User: A lone tyrosine sits among the helix and loop residues of a site on the stress-response A/B barrel domain-containing protein from Hypocreomycetidae. How does this nanobody meet that site?

Target: MSGKITRVTLFKIPKPEDQQHLIDLYKQMPQKATKDGKPYIVSVQAGKAKADQRSQGFTIVAISTFASQEDFNYYDTQCAAHLELRTFAKSVNEGVAMIYFENEIV

Starting nanobody: QVQLVESGGGLVQPGGSLRLSCAASGRGFSNYLMNWVRQPPGKGLEWVSGINSNGKDTTYADSVEGRFTIIRDNDKKMVYLQMTSLKTEDTAVYYCAKGGSIDDEFGLDYEGQGTQVTVSS

Co-folded model of the target and the binder:
């Protein structure tokens, strides 16, 4: 499946209640995020980091899959559901890392 | 650059309705994701609703879903927030905000003075 984009976002969110709120926002994303009135995100996974010193202080991971670069760009610039989530995350995080890629092993 | 002016606020009783207006001027309005945010007394900003550039996709905070409707008119450069079934918890200064620019630094850009909504008996 050429063109699919996987996005991995790591957050340093220290307060447990804020971690849970971000998880709840990601849980809503498959239904809330629409393009031309339809859900467009292929899949969303999110979770709290297990205790491990190698996590380097990151507490939340989210993995989102998009059908195309166009849908990935829409997520960043036009998707109000994502803007709600990003605005909350910005107010509570102490660090964010994001990478995105096409799967090269299939 | 887009300038934004909010209006339509006022004092209403619980269960009442109001329609907020946001008049935009300048270039590029039709390219922006547009939003309503609010600041309750003594609290930080809270995102309320957003609408994408062509107006086809809307999103609402859980606390207002089913009660508020966001609408835009790109020809008139207007954004509206139709509020119904208002609660005392909806009391806040409401701001219209642009967002979602690739060149933007990570957030909502609100420039207006806002419009006060007070829900009280």
């Amino acid at each position: 499946m050429s063109g699919k984009i996987t996005r991995v976002t790591l957050f340093k969110i220290p307060k447990p209640e804020d971690q849970q709120h971000l998880i709840d926002l990601y849980k809503q994303m498959p239904q809330k995020a629409t393009k031309d009135g339809k859900p467009y995100i292929v899949s969303v996974q999110a979770g709290k980091a297990k205790a491990d010193q190698r996590s380097q202080g990151f507490t939340i991971v989210a993995i989102s899959t998009f059908a195309s670069q166009e849908d990935f760009n829409y997520y960043d610039t036009q998707c109000a559901a994502h803007l709600e989530l990003r605005t909350f995350a910005k107010s509570v995080n102490e660090g964010v890392a994001m990478i995105y890629f096409e799967n090269e092993i299939v | 650059q887009v300038q934004l002016v909010e209006s339509g606020g006022g004092l209403v009783q619980p269960g009442g309705s109001l329609r907020l207006s946001c008049a935009a001027s300048g270039r590029g309005f039709s390219n922006y994701l547009m939003n309503w945010v609010r600041q309750p007394p003594g609290k930080g900003l809270e995102w309320v609703s957003g609408i994408n550039s062509n107006g086809k996709d809307t999103t609402y905070a859980d606390s207002v879903e089913g009660r508020f409707t966001i609408i835009r008119d790109n020809d008139k450069k207007m954004v509206y927030l139709q509020m119904t079934s208002l609660k005392t918890e909806d009391t806040a200064v409401y701001y219209c905000a642009k967002g979602g620019s690739i060149d933007d630094e990570f957030g909502l850009d609100y420039e207006g003075q806002g419009t006060q909504v007070t829900v009280s008996s």

Model: Structures and outcomes here are computed rather than measured, reflecting how a model judges each variant's interface. Numbering is sequential, with no antibody scheme.

That tyrosine, target Y74, hydrogen-bonds to binder N52 and D57, and D57 also meets the target loop from T34 to G37. Binder N31 and S53 hydrogen-bond to target Q78, while binder L33, W47, T59 and L108 lie against the target helix around A80 and L83. Binder D62 forms a salt bridge with target K32.

User: With that as the working design, what do D57N and T59S do?

Model: Predicted affinity falls sharply, and the variant has no reliable placement. Binder D57 normally hydrogen-bonds to target T34 and Y74 and to the backbone of K35, D36 and G37. Asparagine replaces one accepting oxygen with a donor, which may upset that network. Serine removes a methyl from binder T59, which rests on target K32, A80 and A81. Either edit could be responsible.

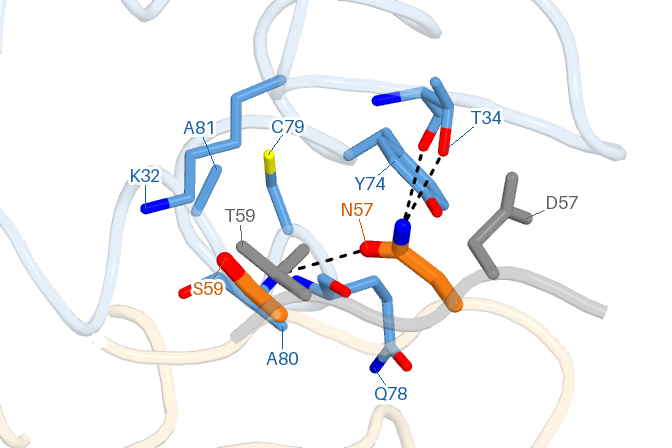
D57N and T59S near target K32, T34, Y74 and A80, with old side chains gray, new ones orange and target residues blue. Throughout, dashed lines are the polar contacts of just the one model drawn; the description keeps to bonds found in a majority of the models.

User: What about S53T, D57M and G100T?

Model: This variant comes out far behind in the prediction. Methionine cannot reproduce the hydrogen bonds of binder D57, and the threonines add bulk beside target Q78 and L83. With no dependable pose, the share of each edit is unknown.

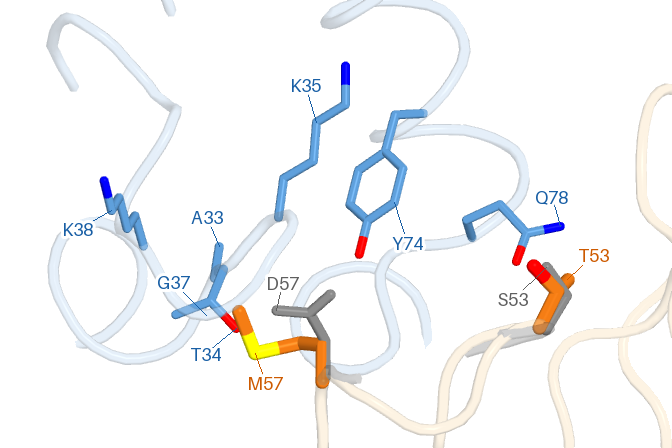
D57M and S53T overlaid on the earlier pose, near target T34, Y74 and Q78.

User: And S53T with D57L?

Model: Predicted affinity is much lower. Leucine branches like aspartate but offers nothing to the target loop's polar groups, so shape alone may be insufficient. Threonine could also disturb the bonds from binder S53 to target Q78, though the new contacts are unresolved.

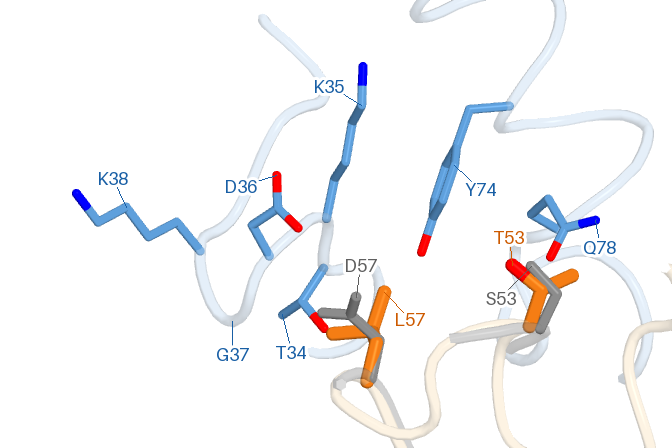
D57L and S53T on the earlier pose, beside target T34 to G37, Y74 and Q78.

User: How do G50L and N54P fare?

Model: The pair is predicted to be strongly deleterious. Binder G50 only grazes target A80, and binder N54 grazes target D36. Light contact need not mean spare room: leucine may crowd the target helix, while proline may bend the binder loop carrying S53 and D57. No clear pose emerges to settle it.

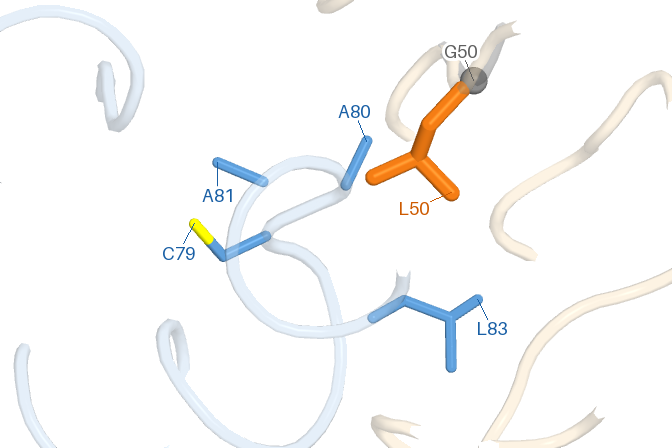
G50L on the earlier pose, facing target C79, A80, A81 and L83.

User: What happens with D57M and G99I?

Model: The modelled interaction gets much weaker, leaving the placement uncertain. The carboxylate at binder 57 is lost again, and isoleucine adds a branched chain where glycine just brushes target T77 and L83. The recurring losses cast suspicion on replacing D57, but this variant does not isolate it.

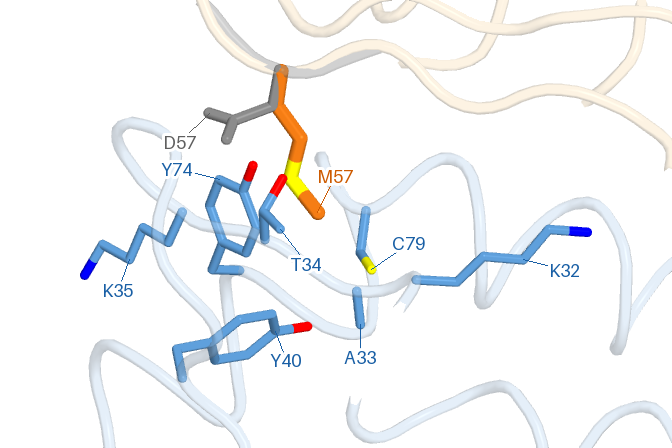
D57M on the earlier pose, among target T34, K35 and Y74.

User: What of G50P, T59V and F106D?

Model: Predicted affinity is lower, with no trustworthy pose. Proline constrains the binder backbone near target A80, valine keeps the shape of binder T59 without its hydroxyl, and aspartate replaces a ring lying against target K90. Any attraction to that lysine apparently fails to offset the combined cost.

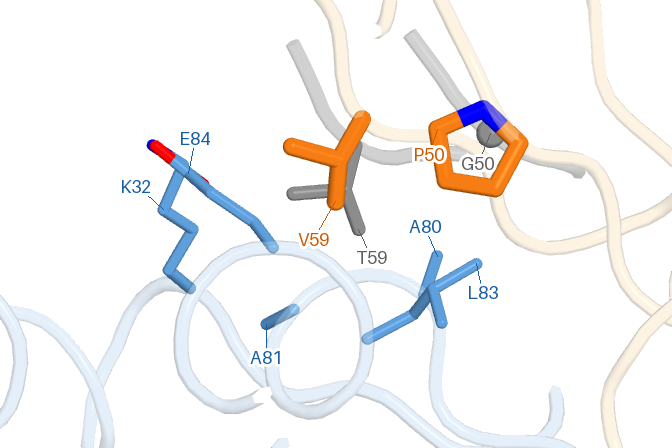
T59V and G50P beside target K32, A80, A81 and E84.

User: Suppose the edits are G50Y, I51F and I102N?

Model: Predicted affinity drops steeply. Binder G50 and I51 both skim target A80, and two aromatic rings may not fit there. Asparagine also makes binder 102 polar where isoleucine leans on target T77. These are inferences, since the variant cannot be placed reliably.

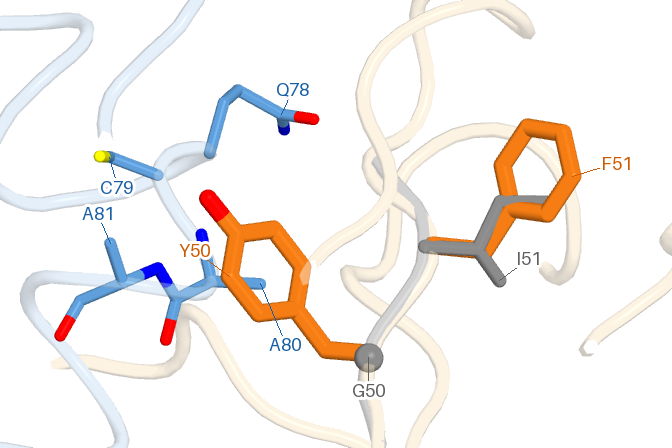
G50Y and I51F on the earlier pose, near target Q78 to A81.

User: How about D57W, F106E and L108Y?

Model: They come out well behind in the prediction, without a settled pose. Three contacts change at once: the polar network of binder D57, the ring against target K90 and the leucine against target L83. Tryptophan seems a poor match for the target loop, but cannot take the blame alone.

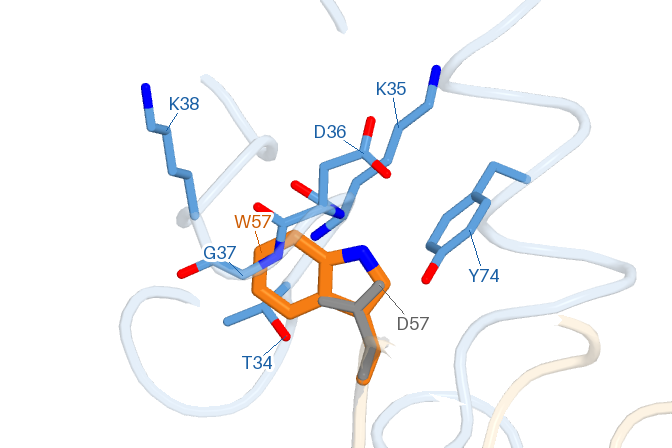
D57W on the earlier pose, beside target T34 to K38 and Y74.

User: What do G100P and I102P give?

Model: Predicted affinity rises, and both edits enter the working design. Where glycine only brushes target D76, T77, L83 and R86, binder P100 now sits against L83. Binder 102 gives up its contact with target T77. A small nonpolar ring suits a leucine neighbour, and the prolines may also stiffen this binder loop, though their effects cannot be separated.

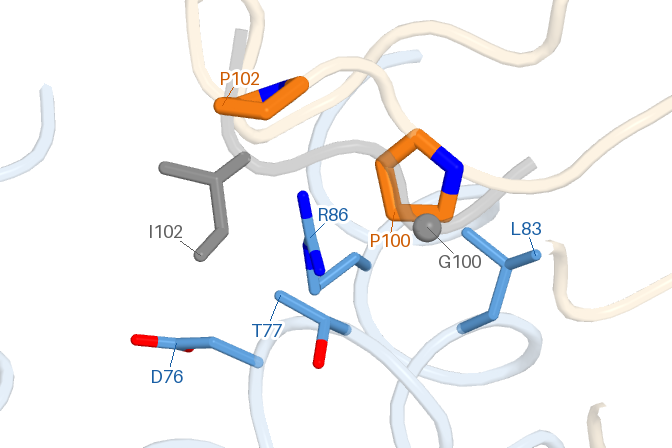
G100P and I102P with target D76, T77, L83 and R86.

User: And L33F by itself?

Model: The modelled interaction becomes far weaker, and no reliable pose remains. Binder L33 nestles among target Q78, A80 and L83. Phenylalanine is also hydrophobic but larger and flatter, which suggests that this spot selects for size and shape.

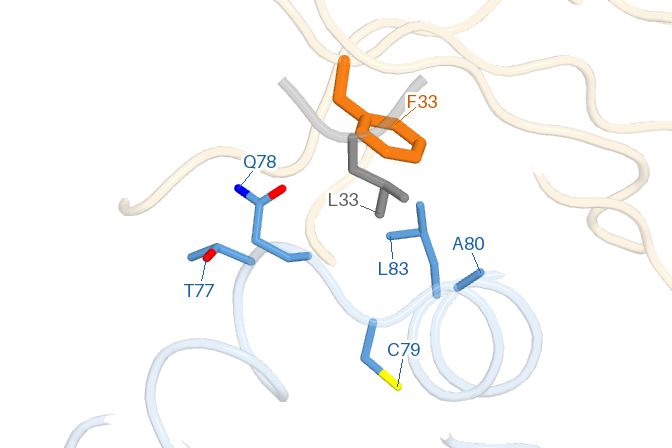
L33F among target T77, Q78, A80 and L83.

User: What about G50M with I51W?

Model: Predicted affinity is far lower. Both binder positions start with only glancing contact to target A80, and their new contacts are unclear. Even flexible methionine may be too large at 50, or tryptophan at 51 may distort the nanobody's own packing.

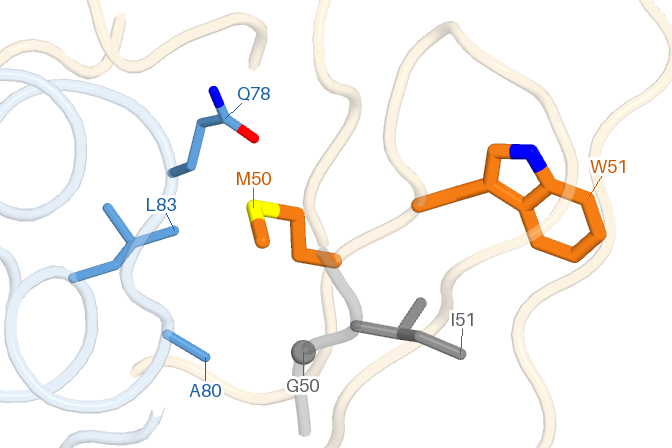
G50M and I51W near target Q78, A80 and L83.

User: How do S101D, P102A and F106Q turn out?

Model: The set is predicted to be beneficial, and all three are carried forward. Binder D101 and A102 lightly touch target T77, where their predecessors have no steady contact. Binder Q106 only grazes target K90, giving up phenylalanine's packing on R86 and K90. Elsewhere, the backbone of binder D104 gains a hydrogen bond to target R86, and binder L108 reaches target T87. The benefit may therefore come from the loop settling differently.

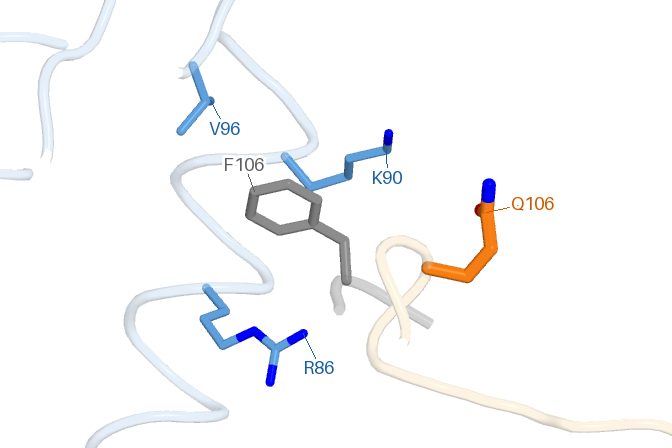
F106Q with target R86, K90 and V96.

User: What follows from L33S, N35K and L108T?

Model: Predicted affinity falls a long way, and the placement becomes doubtful. Both binder leucines rest on target L83, with L33 also covering target T77, Q78 and A80. Smaller polar residues probably strip away that cover, while lysine at binder 35 brings a charge beside the same target leucine.

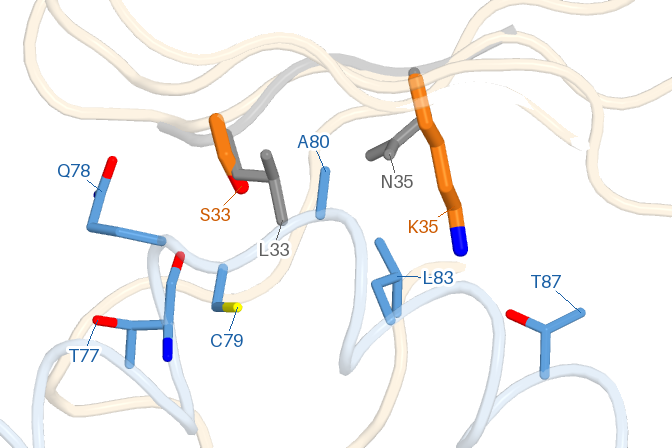
L33S and N35K on the earlier pose, near target Q78, A80, L83 and T87.

User: And L33Y, G50W and E105W?

Model: This variant lands far behind in the prediction. Large rings replace binder L33 and G50, both next to target A80, so crowding is plausible. Binder E105 only skims target R86, and without a credible pose the effect of tryptophan there is unknown.

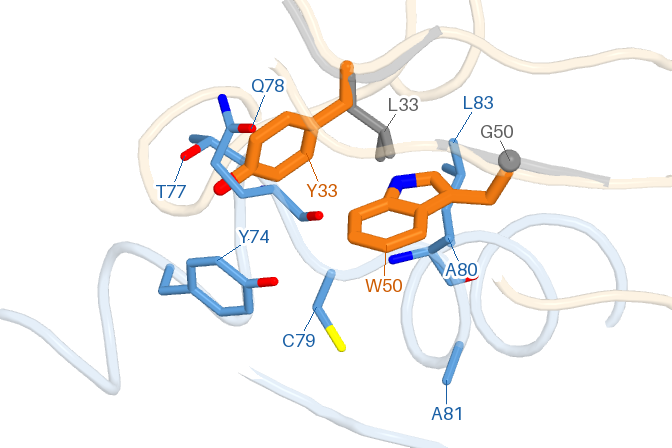
L33Y and G50W on the earlier pose, facing target Y74, Q78, A80 and L83.

User: What do S53G and A102P do?

Model: The modelled interaction gets weaker. Glycine keeps the backbone hydrogen bond to target Q78 but loses the one from serine's hydroxyl. Binder P102 sits more closely on target T77 than alanine does, binder L33 trades target T77 for C79, and binder W47 loses target T87. The missing hydroxyl is a reasonable suspect, although proline may contribute. The working design keeps S53 and A102.

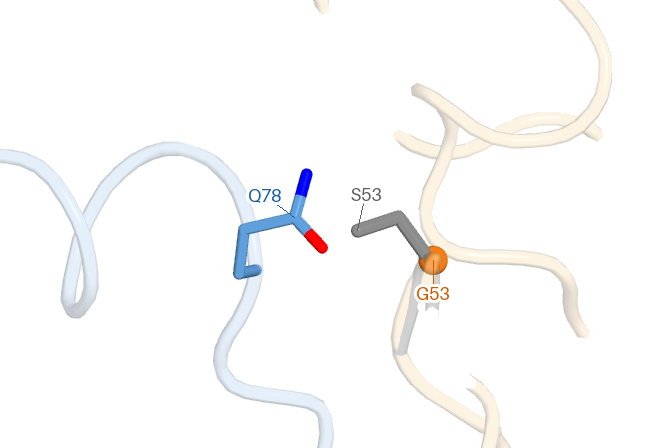
S53G beside target Q78.

User: What about D57Q alone?

Model: It is predicted to be strongly deleterious, with no dependable pose. This isolates binder 57. Aspartate lies near the like charge of target D36, yet a neutral, longer amide is no substitute. A short carboxylate accepting several hydrogen bonds probably outweighs that repulsion, which also fits the variants carrying asparagine, methionine, leucine and tryptophan.

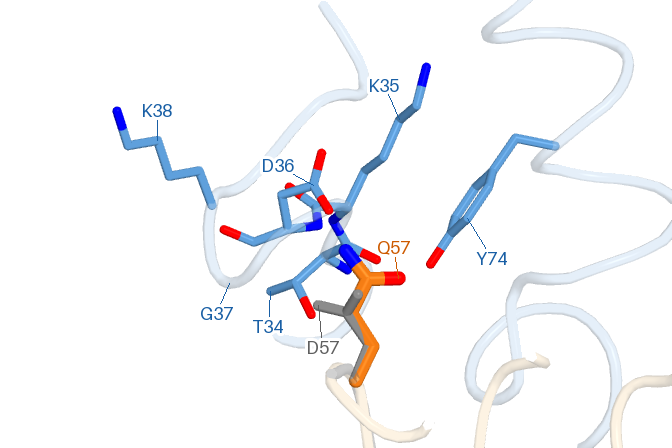
D57Q on the earlier pose, beside target T34, D36, G37 and Y74.

User: How does Y32W with L33D fare?

Model: Predicted affinity is much lower, and the new contacts cannot be read. Aspartate puts a charge where binder L33 covers nonpolar target A80 and L83, a likely penalty. Binder Y32 has only slight contact with target Q78, so the role of tryptophan is unclear.

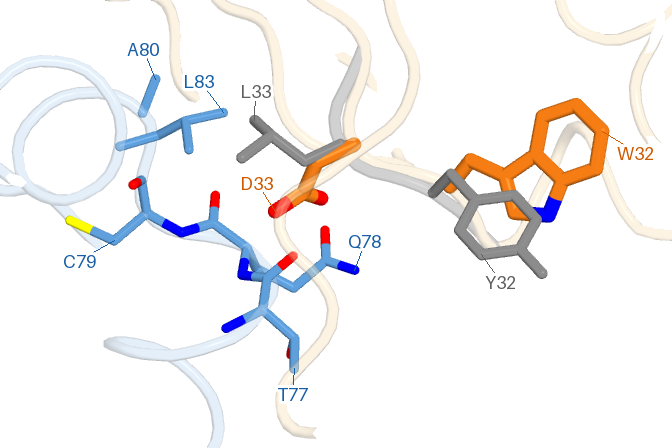
L33D and Y32W on the earlier pose, near target T77, Q78, A80 and L83.

User: And E105K?

Model: Predicted affinity is higher, and the edit joins the working design. Glutamate only brushes target R86, whereas binder K105 hydrogen-bonds to it through the backbone, replacing the bond from binder D104. Binder N35 also settles against target L83, and binder T59 gains a hydrogen bond to the backbone of target A81. Charge pairing cannot explain favoring lysine near arginine, so a shift in the loop or overall fit seems likelier.

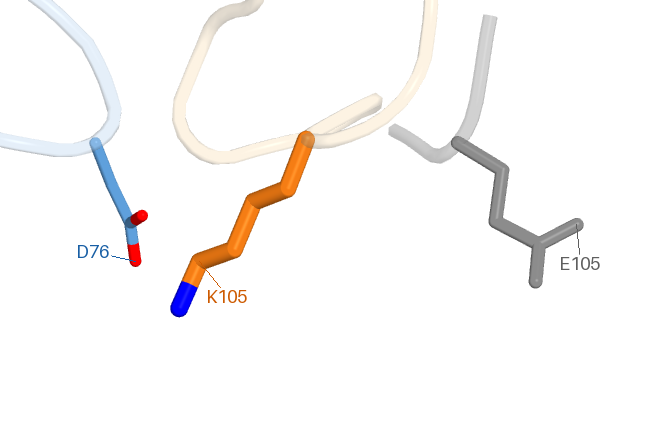
E105K near target D76, with the old binder overlaid on the new pose.

User: Which design is best overall, and what does this target want?

Model: The best carries G100P, S101D, I102A, E105K and F106Q, all in the nanobody's third binding loop, and its predicted affinity is far higher than at the start.

Final nanobody: QVQLVESGGGLVQPGGSLRLSCAASGRGFSNYLMNWVRQPPGKGLEWVSGINSNGKDTTYADSVEGRFTIIRDNDKKMVYLQMTSLKTEDTAVYYCAKGPDADDKQGLDYEGQGTQVTVSS

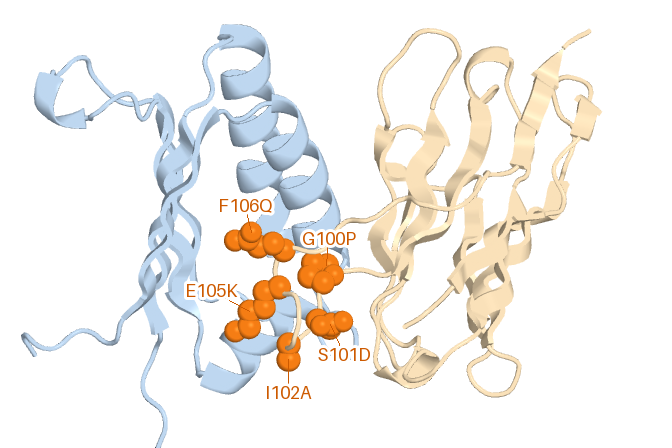
The whole final complex, with the target pale blue, the binder pale orange and side chains that differ from the start as orange spheres.

The predictions favor precise polar contacts beside a snug hydrophobic patch. Single edits give the clearest support for aspartate at binder 57, facing target Y74 and the T34 to G37 loop, and for leucine at binder 33, against target A80 and L83. Combined edits suggest keeping glycine at binder 50 and the small hydroxyl side chains of S53 and T59. Binder W47 and L108 supply nonpolar packing, and N52 and D62 polar contacts, though none is varied alone.

The room for predicted gains lies in binder 100 to 106, where the favored loop puts P100 against target R86 and offers it a hydrogen bond from the backbone of K105. The predictions argue against replacing the carboxylate of binder D57, putting aromatic or polar residues at binder 33, and adding bulk at binder 50 and 51.